Nanobody design against a Bacillota peptidase M15A domain

A tyrosine on one of the target's strands stood out in the binding site, offering an aromatic ring at the spot where two of the nanobody's loops met. The target was a peptidase M15A C-terminal domain-containing protein from Bacillota, possibly a single domain of it. All structures and outcomes here were computed, and none was tested at the bench.

Target sequence: MALKNFTPDEFKCYCGCGLDVCEKLKGFAQNLRDYFGWPLVISSGARCPPVNRAEGGVPDSCHLTGEAFDGYFPGHMNEAVMQHMADFAVGQGIGVIRYPNQLFCHFQVYPRNSITY

Starting nanobody (VHH): EVQLQASGGGLVQAGGSLRLSCAASGSDFIIVLAAWYRQSPGKERELVAKSYGITTIYADSVKGRFTISNDAAKNTVDLQMNSLKPEDTAVYYCNAKILLLDDPDETIRNVWGQGTQVTVSS

Structure prediction before any mutation:
Amino acid sequence: MALKNFTPDEFKCYCGCGLDVCEKLKGFAQNLRDYFGWPLVISSGARCPPVNRAEGGVPDSCHLTGEAFDGYFPGHMNEAVMQHMADFAVGQGIGVIRYPNQLFCHFQVYPRNSITY
Amino acid sequence: EVQLQASGGGLVQAGGSLRLSCAASGSDFIIVLAAWYRQSPGKERELVAKSYGITTIYADSVKGRFTISNDAAKNTVDLQMNSLKPEDTAVYYCNAKILLLDDPDETIRNVWGQGTQVTVSS
Repeated sequence: MALKNFTPDEFKCYCGCGLDVCEKLKGFAQNLRDYFGWPLVISSGARCPPVNRAEGGVPDSCHLTGEAFDGYFPGHMNEAVMQHMADFAVGQGIGVIRYPNQLFCHFQVYPRNSITY
Repeated sequence: EVQLQASGGGLVQAGGSLRLSCAASGSDFIIVLAAWYRQSPGKERELVAKSYGITTIYADSVKGRFTISNDAAKNTVDLQMNSLKPEDTAVYYCNAKILLLDDPDETIRNVWGQGTQVTVSS
């Protein structure tokens, strides 16, 4: 899917293996960007097993199957914005984990609404 | 458009230090995420350090020895490598996510630099 504000490789695994994020989440990323009106940085997309281990991911992480991405809005992140991002995600049927100490959110296909310090 | 140029690699004795630099050049831009990766022969590319916002992530194998820093005045992303070990021998690649200031769509661009070789002798 061609997205208005993201390049084709932006969600792919860093190692170059070609593992990518699913279309549902790419659509969500564009919806999130459209709703807030700010550039959204995808700080982590798909992660193949070696990349997932290197980034400290859990063995059953949704990043392994392209069913998650992490993102943030440069210059805009605070706990209130993260709460608003979480509310938007849940309203779209997208799971979310807020990381207030790192000022980013994890988004996933499967339901979740939690905070990790 | 933005290009990344990595430099600062070389041969160093174990226990020594090197500073890698990644210079970003091109149209008006800001760096919104910076990272260093490395790849040894026969191994997959691995993350060394990543920085965005107030977040900095280091691979466990380099924590306490390597420091990533961003110098906006020089448009560089540096990796200070101390207490080097033979297992740090690799080609090091810099990576950045860039926001072009003159892009009306404000699309984030993912850019990779060429590798720079680091060799640590025992």

Residues are numbered sequentially along each chain, not by an antibody scheme, and all mutations were in the binder. At the start, binder CDR1 and CDR2 met at that tyrosine, target Y72. CDR3 reached target N5, R33 and P39, while the framework lay against target Y14, P50 and E55. Each mutant was built on, and compared with, the best design so far, called the working design.

Mutant 1. K97->Q/E106->Y/T107->S/N110->S, all in CDR3, came out behind in the prediction and was not carried forward. Binder K97 had hydrogen bonded to the backbone of target I42, E106 had formed a salt bridge with target R33, and T107 had rested against target N5 and F6. The mutant could not be placed reliably. Losing the charged side chains was a plausible cause, though no mutation was isolated.

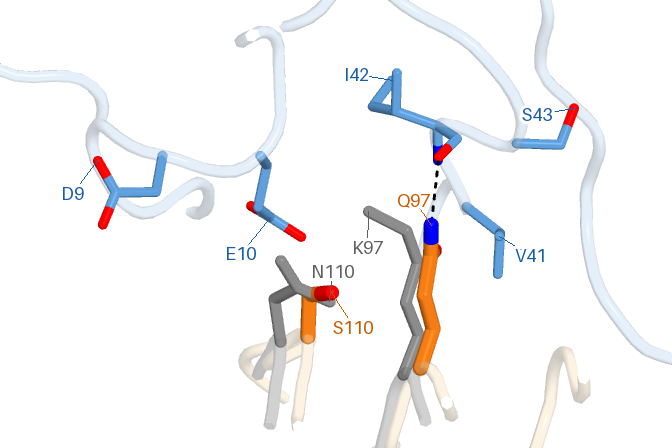
K97->Q and N110->S near target D9, E10, V41, I42 and S43, with old side chains in gray, new ones in orange and target residues in blue. The close-ups each come from a single predicted structure, whose polar contacts are dashed; the text counts only contacts that most of the models share.

Mutant 2. K50->Y/I54->L in CDR2 was predicted to diminish binding, and was dropped. Binder K50 had paired with target E55 and hydrogen bonded to the backbone of target S43, while I54 had touched target L103. No dependable binding mode emerged. Tyrosine cannot form a salt bridge, which may have mattered more than the reshaping of side chain 54.

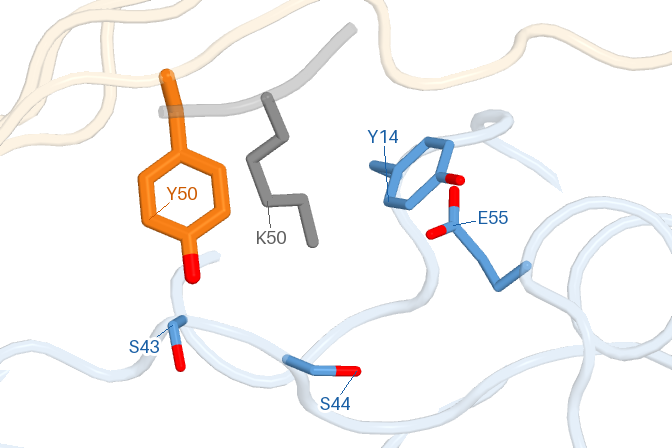
K50->Y with target Y14, S43, S44 and E55.

Mutant 3. Y52->K/G53->L/K97->G/D105->S was expected to be a weaker binder and was set aside. The ring of binder Y52 had lain against target S43, Y72 and F104, and glycine at 97 left no side chain to reach target I42. With the mutant's position uncertain, the damage could not be divided between CDR2 and CDR3.

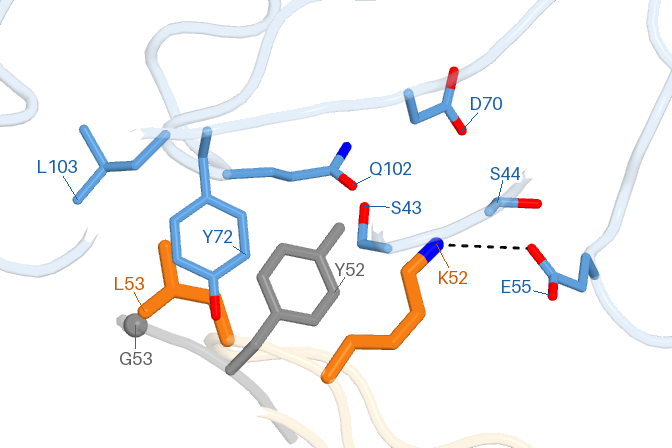
Y52->K and G53->L with target S43, S44, E55, D70, Y72, Q102 and L103.

Mutant 4. G53->T/I54->V/K97->E/E106->T gave a predicted loss, so the working design stood. Again there was no reliable complex. Reversing the charge at binder 97 may have hurt, since lysine can donate a hydrogen bond to a backbone carbonyl and glutamate cannot. The acid facing target R33 was also gone.

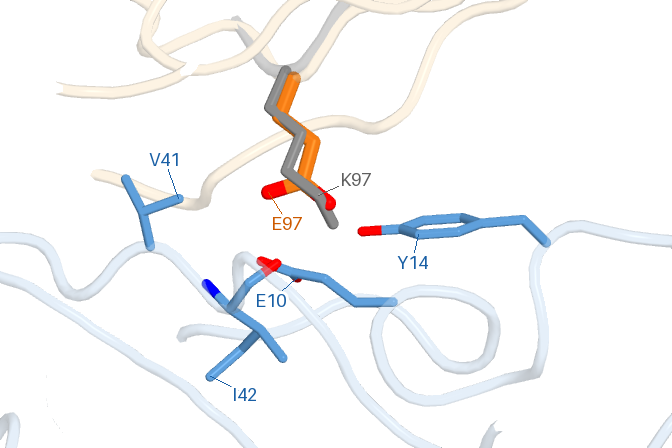
K97->E with target E10, Y14, V41 and I42.

Mutant 5. With G53->Y/N110->H, the modelled interaction got weaker, and neither mutation was kept. The original residues had only grazed the target, G53 at Y72 and N110 at D9. The mutant found no settled placement. A bulky ring may have crowded the CDR2 turn, but the contacts did not explain the result.

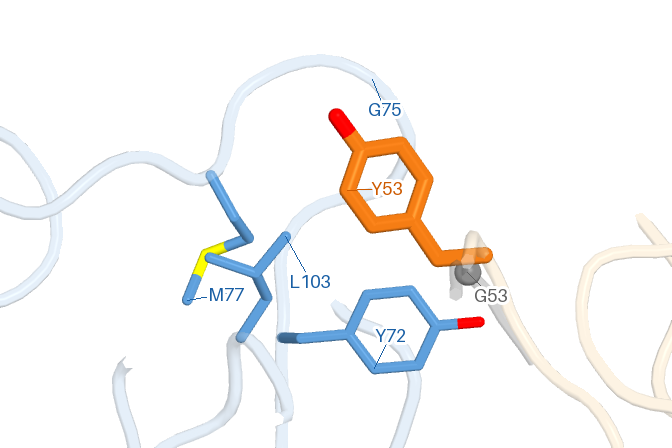
G53->Y with target Y72, G75, M77 and L103.

Mutant 6. D105->Y in CDR3 left predicted binding about the same and was not adopted. The backbone hydrogen bonds to target N5 and R33 survived, and the new ring leaned on target K4. This position apparently worked through its main chain, leaving the side chain fairly free.

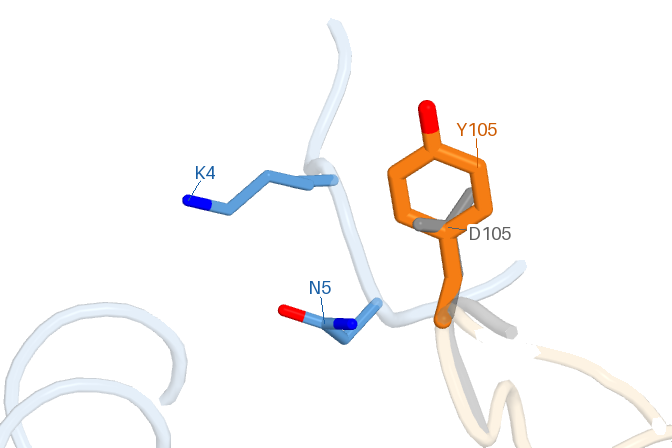
D105->Y with target K4 and N5.

Mutant 7. T55->I/R109->H came out ahead in the prediction and became the working design. Binder T55 had hydrogen bonded to the backbone of target Q102. Isoleucine nestled against that residue instead, and binder Y52 took over the hydrogen bond while leaving target S43. Position 109 only brushed target T7 before and after, so the CDR2 rearrangement seemed the likelier cause, though it was not tested alone.

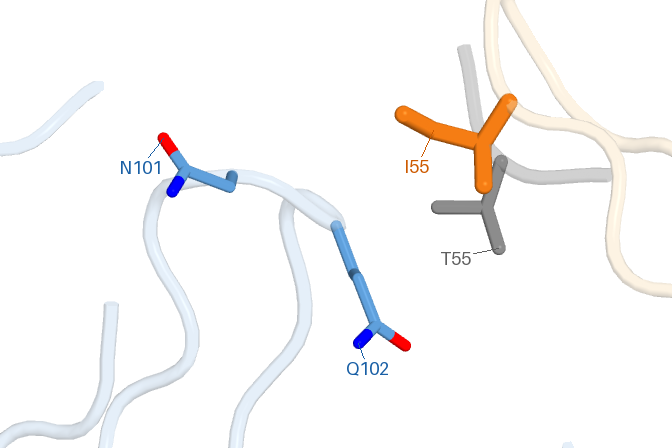
T55->I with target N101 and Q102.

Mutant 8. G53->E was predicted to boost binding and was carried forward. Glycine had made no lasting contact, whereas glutamate lay along target Y72, P74 and L103 and hydrogen bonded to the backbone of target G75. A flexible stalk with an acceptor at its tip seemed to suit this spot, and the leucine, threonine and tyrosine of earlier mutants lacked that combination. Elsewhere, binder I108 shifted from target E10 to P39, and binder L33 left target V41.

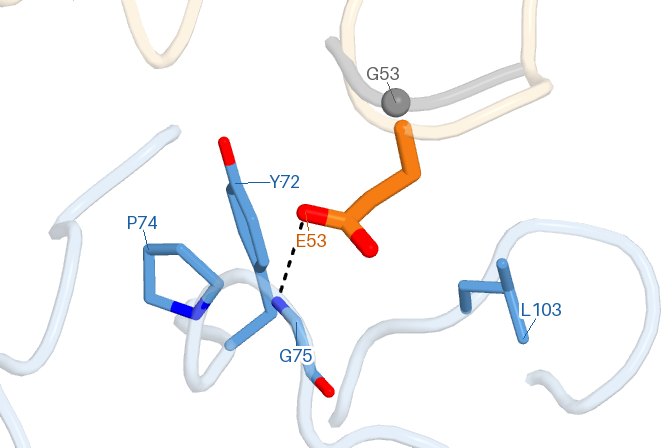
G53->E with target Y72, P74, G75 and L103.

Mutant 9. L33->F/I54->V/I55->V/D105->I came out about level in the prediction, and the working design stayed. Binder V55 still touched target Q102 and L103, and I105 kept the backbone bond to target N5, though not to R33. In CDR1, F33 gave up target S43 and merely skimmed Y72. Binder Y37 gained a hydrogen bond to target E55, among other shifts, but gains and losses apparently cancelled.

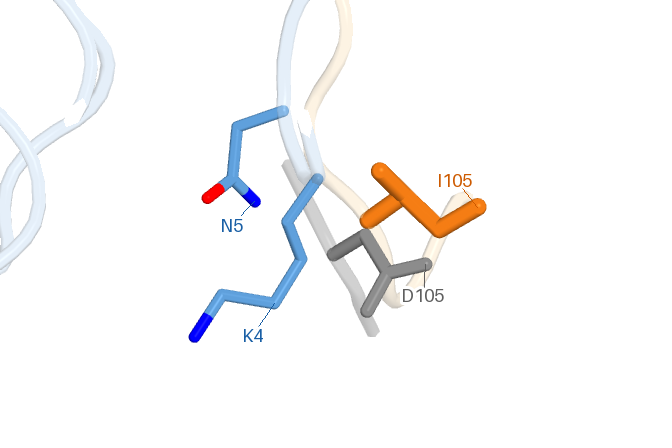
D105->I with target K4 and N5.

Mutant 10. I30->K/V32->L/I57->E/N110->D gave a large predicted gain and became the working design. Binder L32 in CDR1 kept valine's contacts with target V41 and P74 and its backbone bond to target Y72. Positions 30 and 110 stayed clear of the target, and 57 hardly reached target Q102. The new contacts were in the framework, where Y37 settled against target E55 with a hydrogen bond and L47 bonded backbone to backbone with target A54. A few others lapsed, including binder L99 against target P39. The longer leucine may have reseated the nanobody, but no single mutation could be credited.

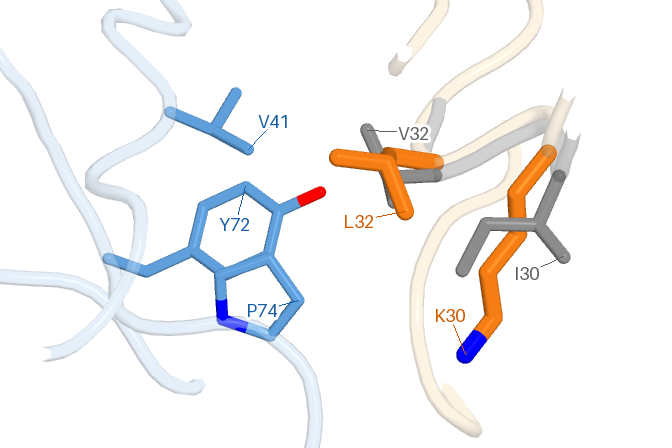
V32->L and I30->K with target V41, Y72 and P74.

Mutant 11. Y52->V was expected to be a much weaker binder and was discarded. Binder Y52 had bridged target Y72 and Q102 and hydrogen bonded to the Q102 backbone. Valine has neither that reach nor a donor group, and no credible complex remained. As a lone mutation, this was direct evidence that the modelled interface depended on Y52.

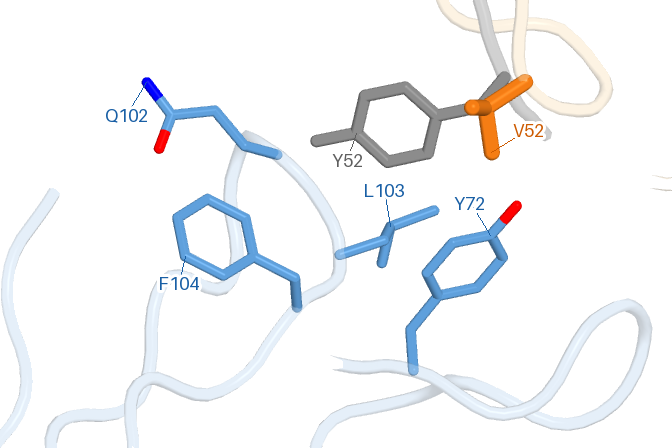
Y52->V with target Y72, Q102, L103 and F104.

Mutant 12. L32->A/Y52->W/I55->L/T107->E came out far behind in the prediction and was not kept. Binder W52 and L55 preserved the contacts of their predecessors. However, A32 no longer reached target V41, E107 traded target F6 for T7, and the framework bonds to target A54 and E55 made by L47 and Y37 disappeared. A smaller residue at 32 or a larger ring at 52 may have tilted the binder.

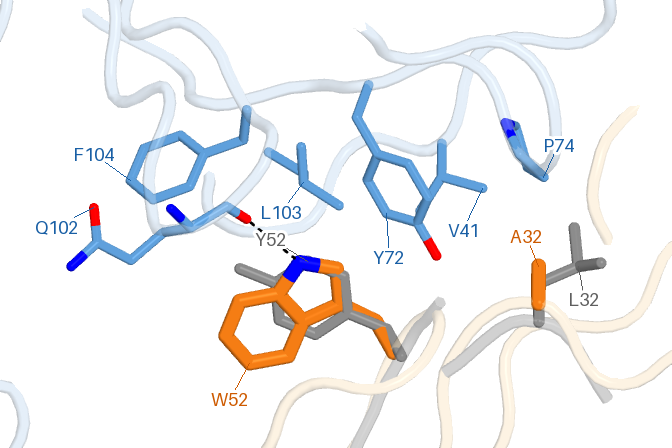
Y52->W and L32->A with target V41, Y72, P74, Q102, L103 and F104.

Mutant 13. For L33->E/E53->D/E106->G/T107->E, the modelled interaction got much weaker, leaving the working design unchanged. The mutant put a charge where binder L33 had touched target S43, shortened the acid beside target G75, and removed the partner of target R33. Any of these could explain why it could not be positioned with certainty.

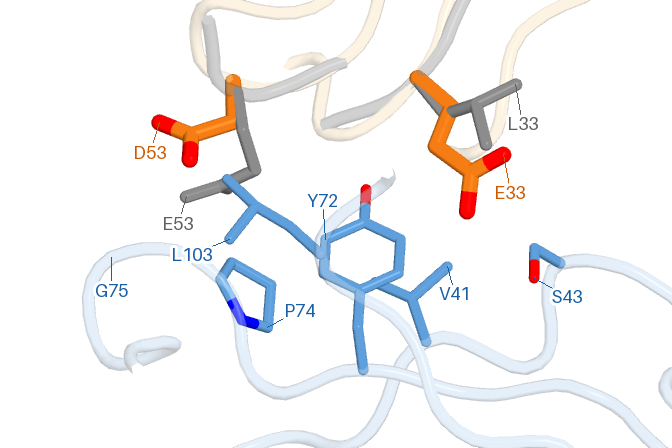
E53->D and L33->E laid onto the earlier design's pose, with target V41, S43, Y72, P74, G75 and L103.

Mutant 14. Y52->F/E53->D/I54->L/E106->R was predicted to diminish binding sharply and was dropped. Phenylalanine lacked the hydroxyl that could bond to target Q102, and arginine at binder 106 would have faced the like charge of target R33. Both were plausible causes, but there was no trustworthy structure to check them against.

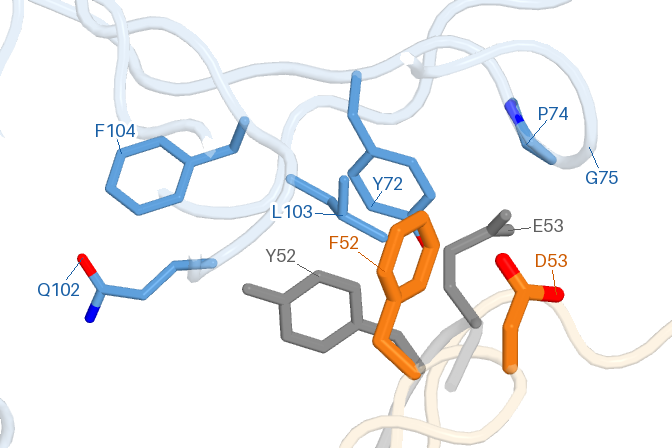
E53->D and Y52->F laid onto the earlier design's pose, with target Y72, P74, G75, Q102, L103 and F104.

Mutant 15. E53->D/I54->V/E57->N/I108->V gave a large predicted loss and was set aside. Binder D53 still bonded to target G75 but no longer lay against Y72 and P74, suggesting that glutamate's length mattered as well as its acid group. V54 drew back from target L103, while V108 stayed against target V41. A new hydrogen bond from N57 to target Q102 did not compensate. The framework also lost its Y37 contact with target E55 and its E44 salt bridge with target R53.

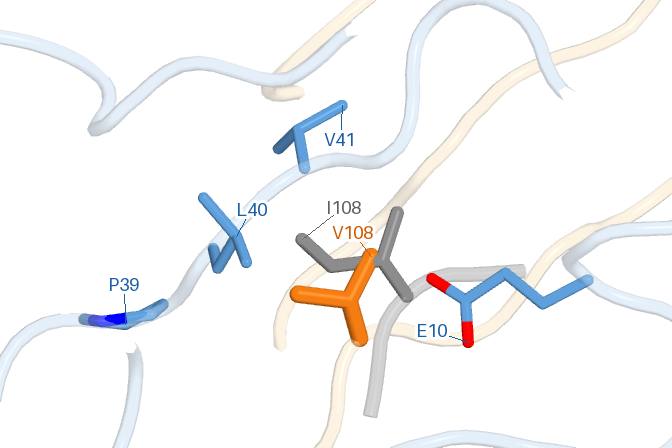
I108->V with target E10, P39, L40 and V41.

Mutant 16. Y52->R/I54->F was expected to be a far weaker binder and was not adopted. Binder R52 still touched target Y72 and bonded to the backbones of target Q102 and L103, but it no longer rested against Q102, and F54 lost touch with L103. The framework links from Y37 to target E55 and from E44 to target R53 went again. Hydrogen bonding apparently could not make up for a poorer fit in CDR2.

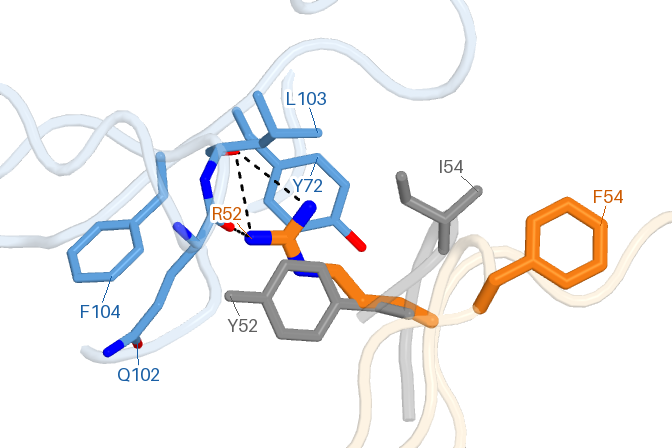
Y52->R and I54->F with target Y72, Q102, L103 and F104.

Mutant 17. Y52->H/E53->I/E57->P/D105->F came out well behind in the prediction, and the working design remained. Histidine shortened the reach toward target Q102, isoleucine offered no side-chain bond to target G75, and proline may have strained the CDR2 backbone. With no convincing placement, these remained inferences.

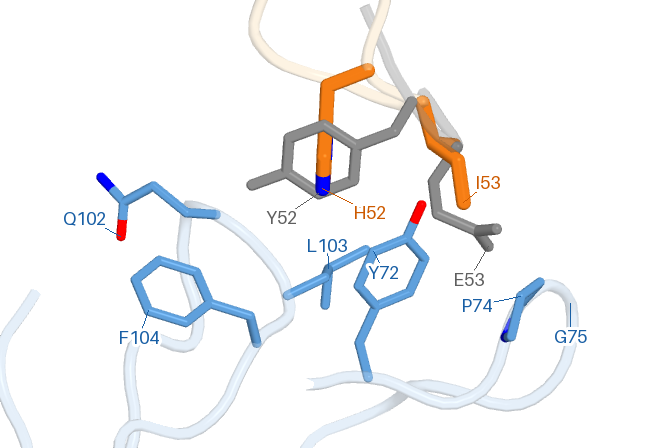
Y52->H and E53->I with target Y72, P74, G75, Q102, L103 and F104.

Mutant 18. T107->I in CDR3 made no clear difference to predicted binding and was not kept. Isoleucine stayed against target N5 but lost F6, suggesting that neither that contact nor the threonine hydroxyl was essential.

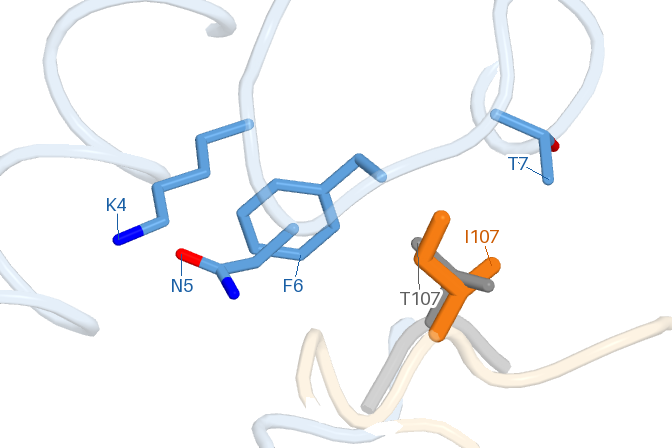
T107->I with target K4, N5, F6 and T7.

The best design overall was mutant 10, which carried I30->K/V32->L/G53->E/T55->I/I57->E/R109->H/N110->D. It came out far ahead of the start in the prediction, with a confidently modelled interface.

Final nanobody: EVQLQASGGGLVQAGGSLRLSCAASGSDFKILLAAWYRQSPGKERELVAKSYEIITEYADSVKGRFTISNDAAKNTVDLQMNSLKPEDTAVYYCNAKILLLDDPDETIHDVWGQGTQVTVSS

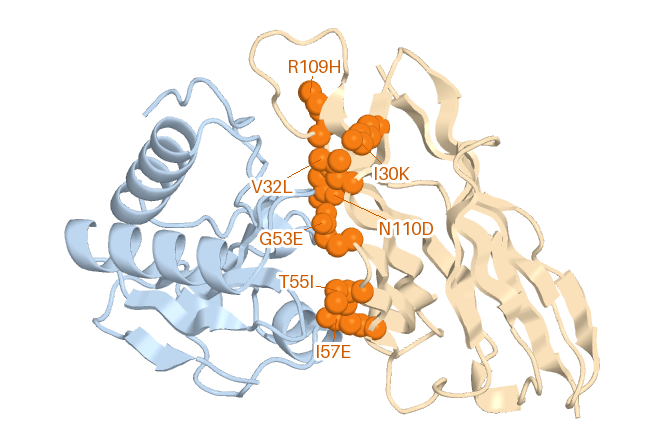
The whole final complex, with the target in pale blue, the binder in pale orange and the side chains that differ from the start as orange spheres.

The predictions favored a binder that fitted closely around target Y72, P74, Q102 and L103. The firmest evidence was for tyrosine at binder 52, bridging Y72 and Q102, and glutamate at 53, long enough to lie along P74 while bonding to the G75 backbone. Aliphatic residues completed the patch, with leucine at 32 against target V41 and isoleucine at 54 and 55, where valine was tolerated in one combination.

Beyond that patch, the favored designs kept binder K50 opposite target E55, K97 at the target I42 backbone and E106 opposite target R33, although these were only ever mutated in combination. The best design also seated framework Y37, E44 and L47 against target E55, R53 and A54, and several large predicted losses coincided with disruption there. Binder 105 and 107 each accepted a different side chain without predicted benefit. The predictions argued against replacing Y52, shortening E53 or L32, and removing or reversing the charges at 50, 97 and 106.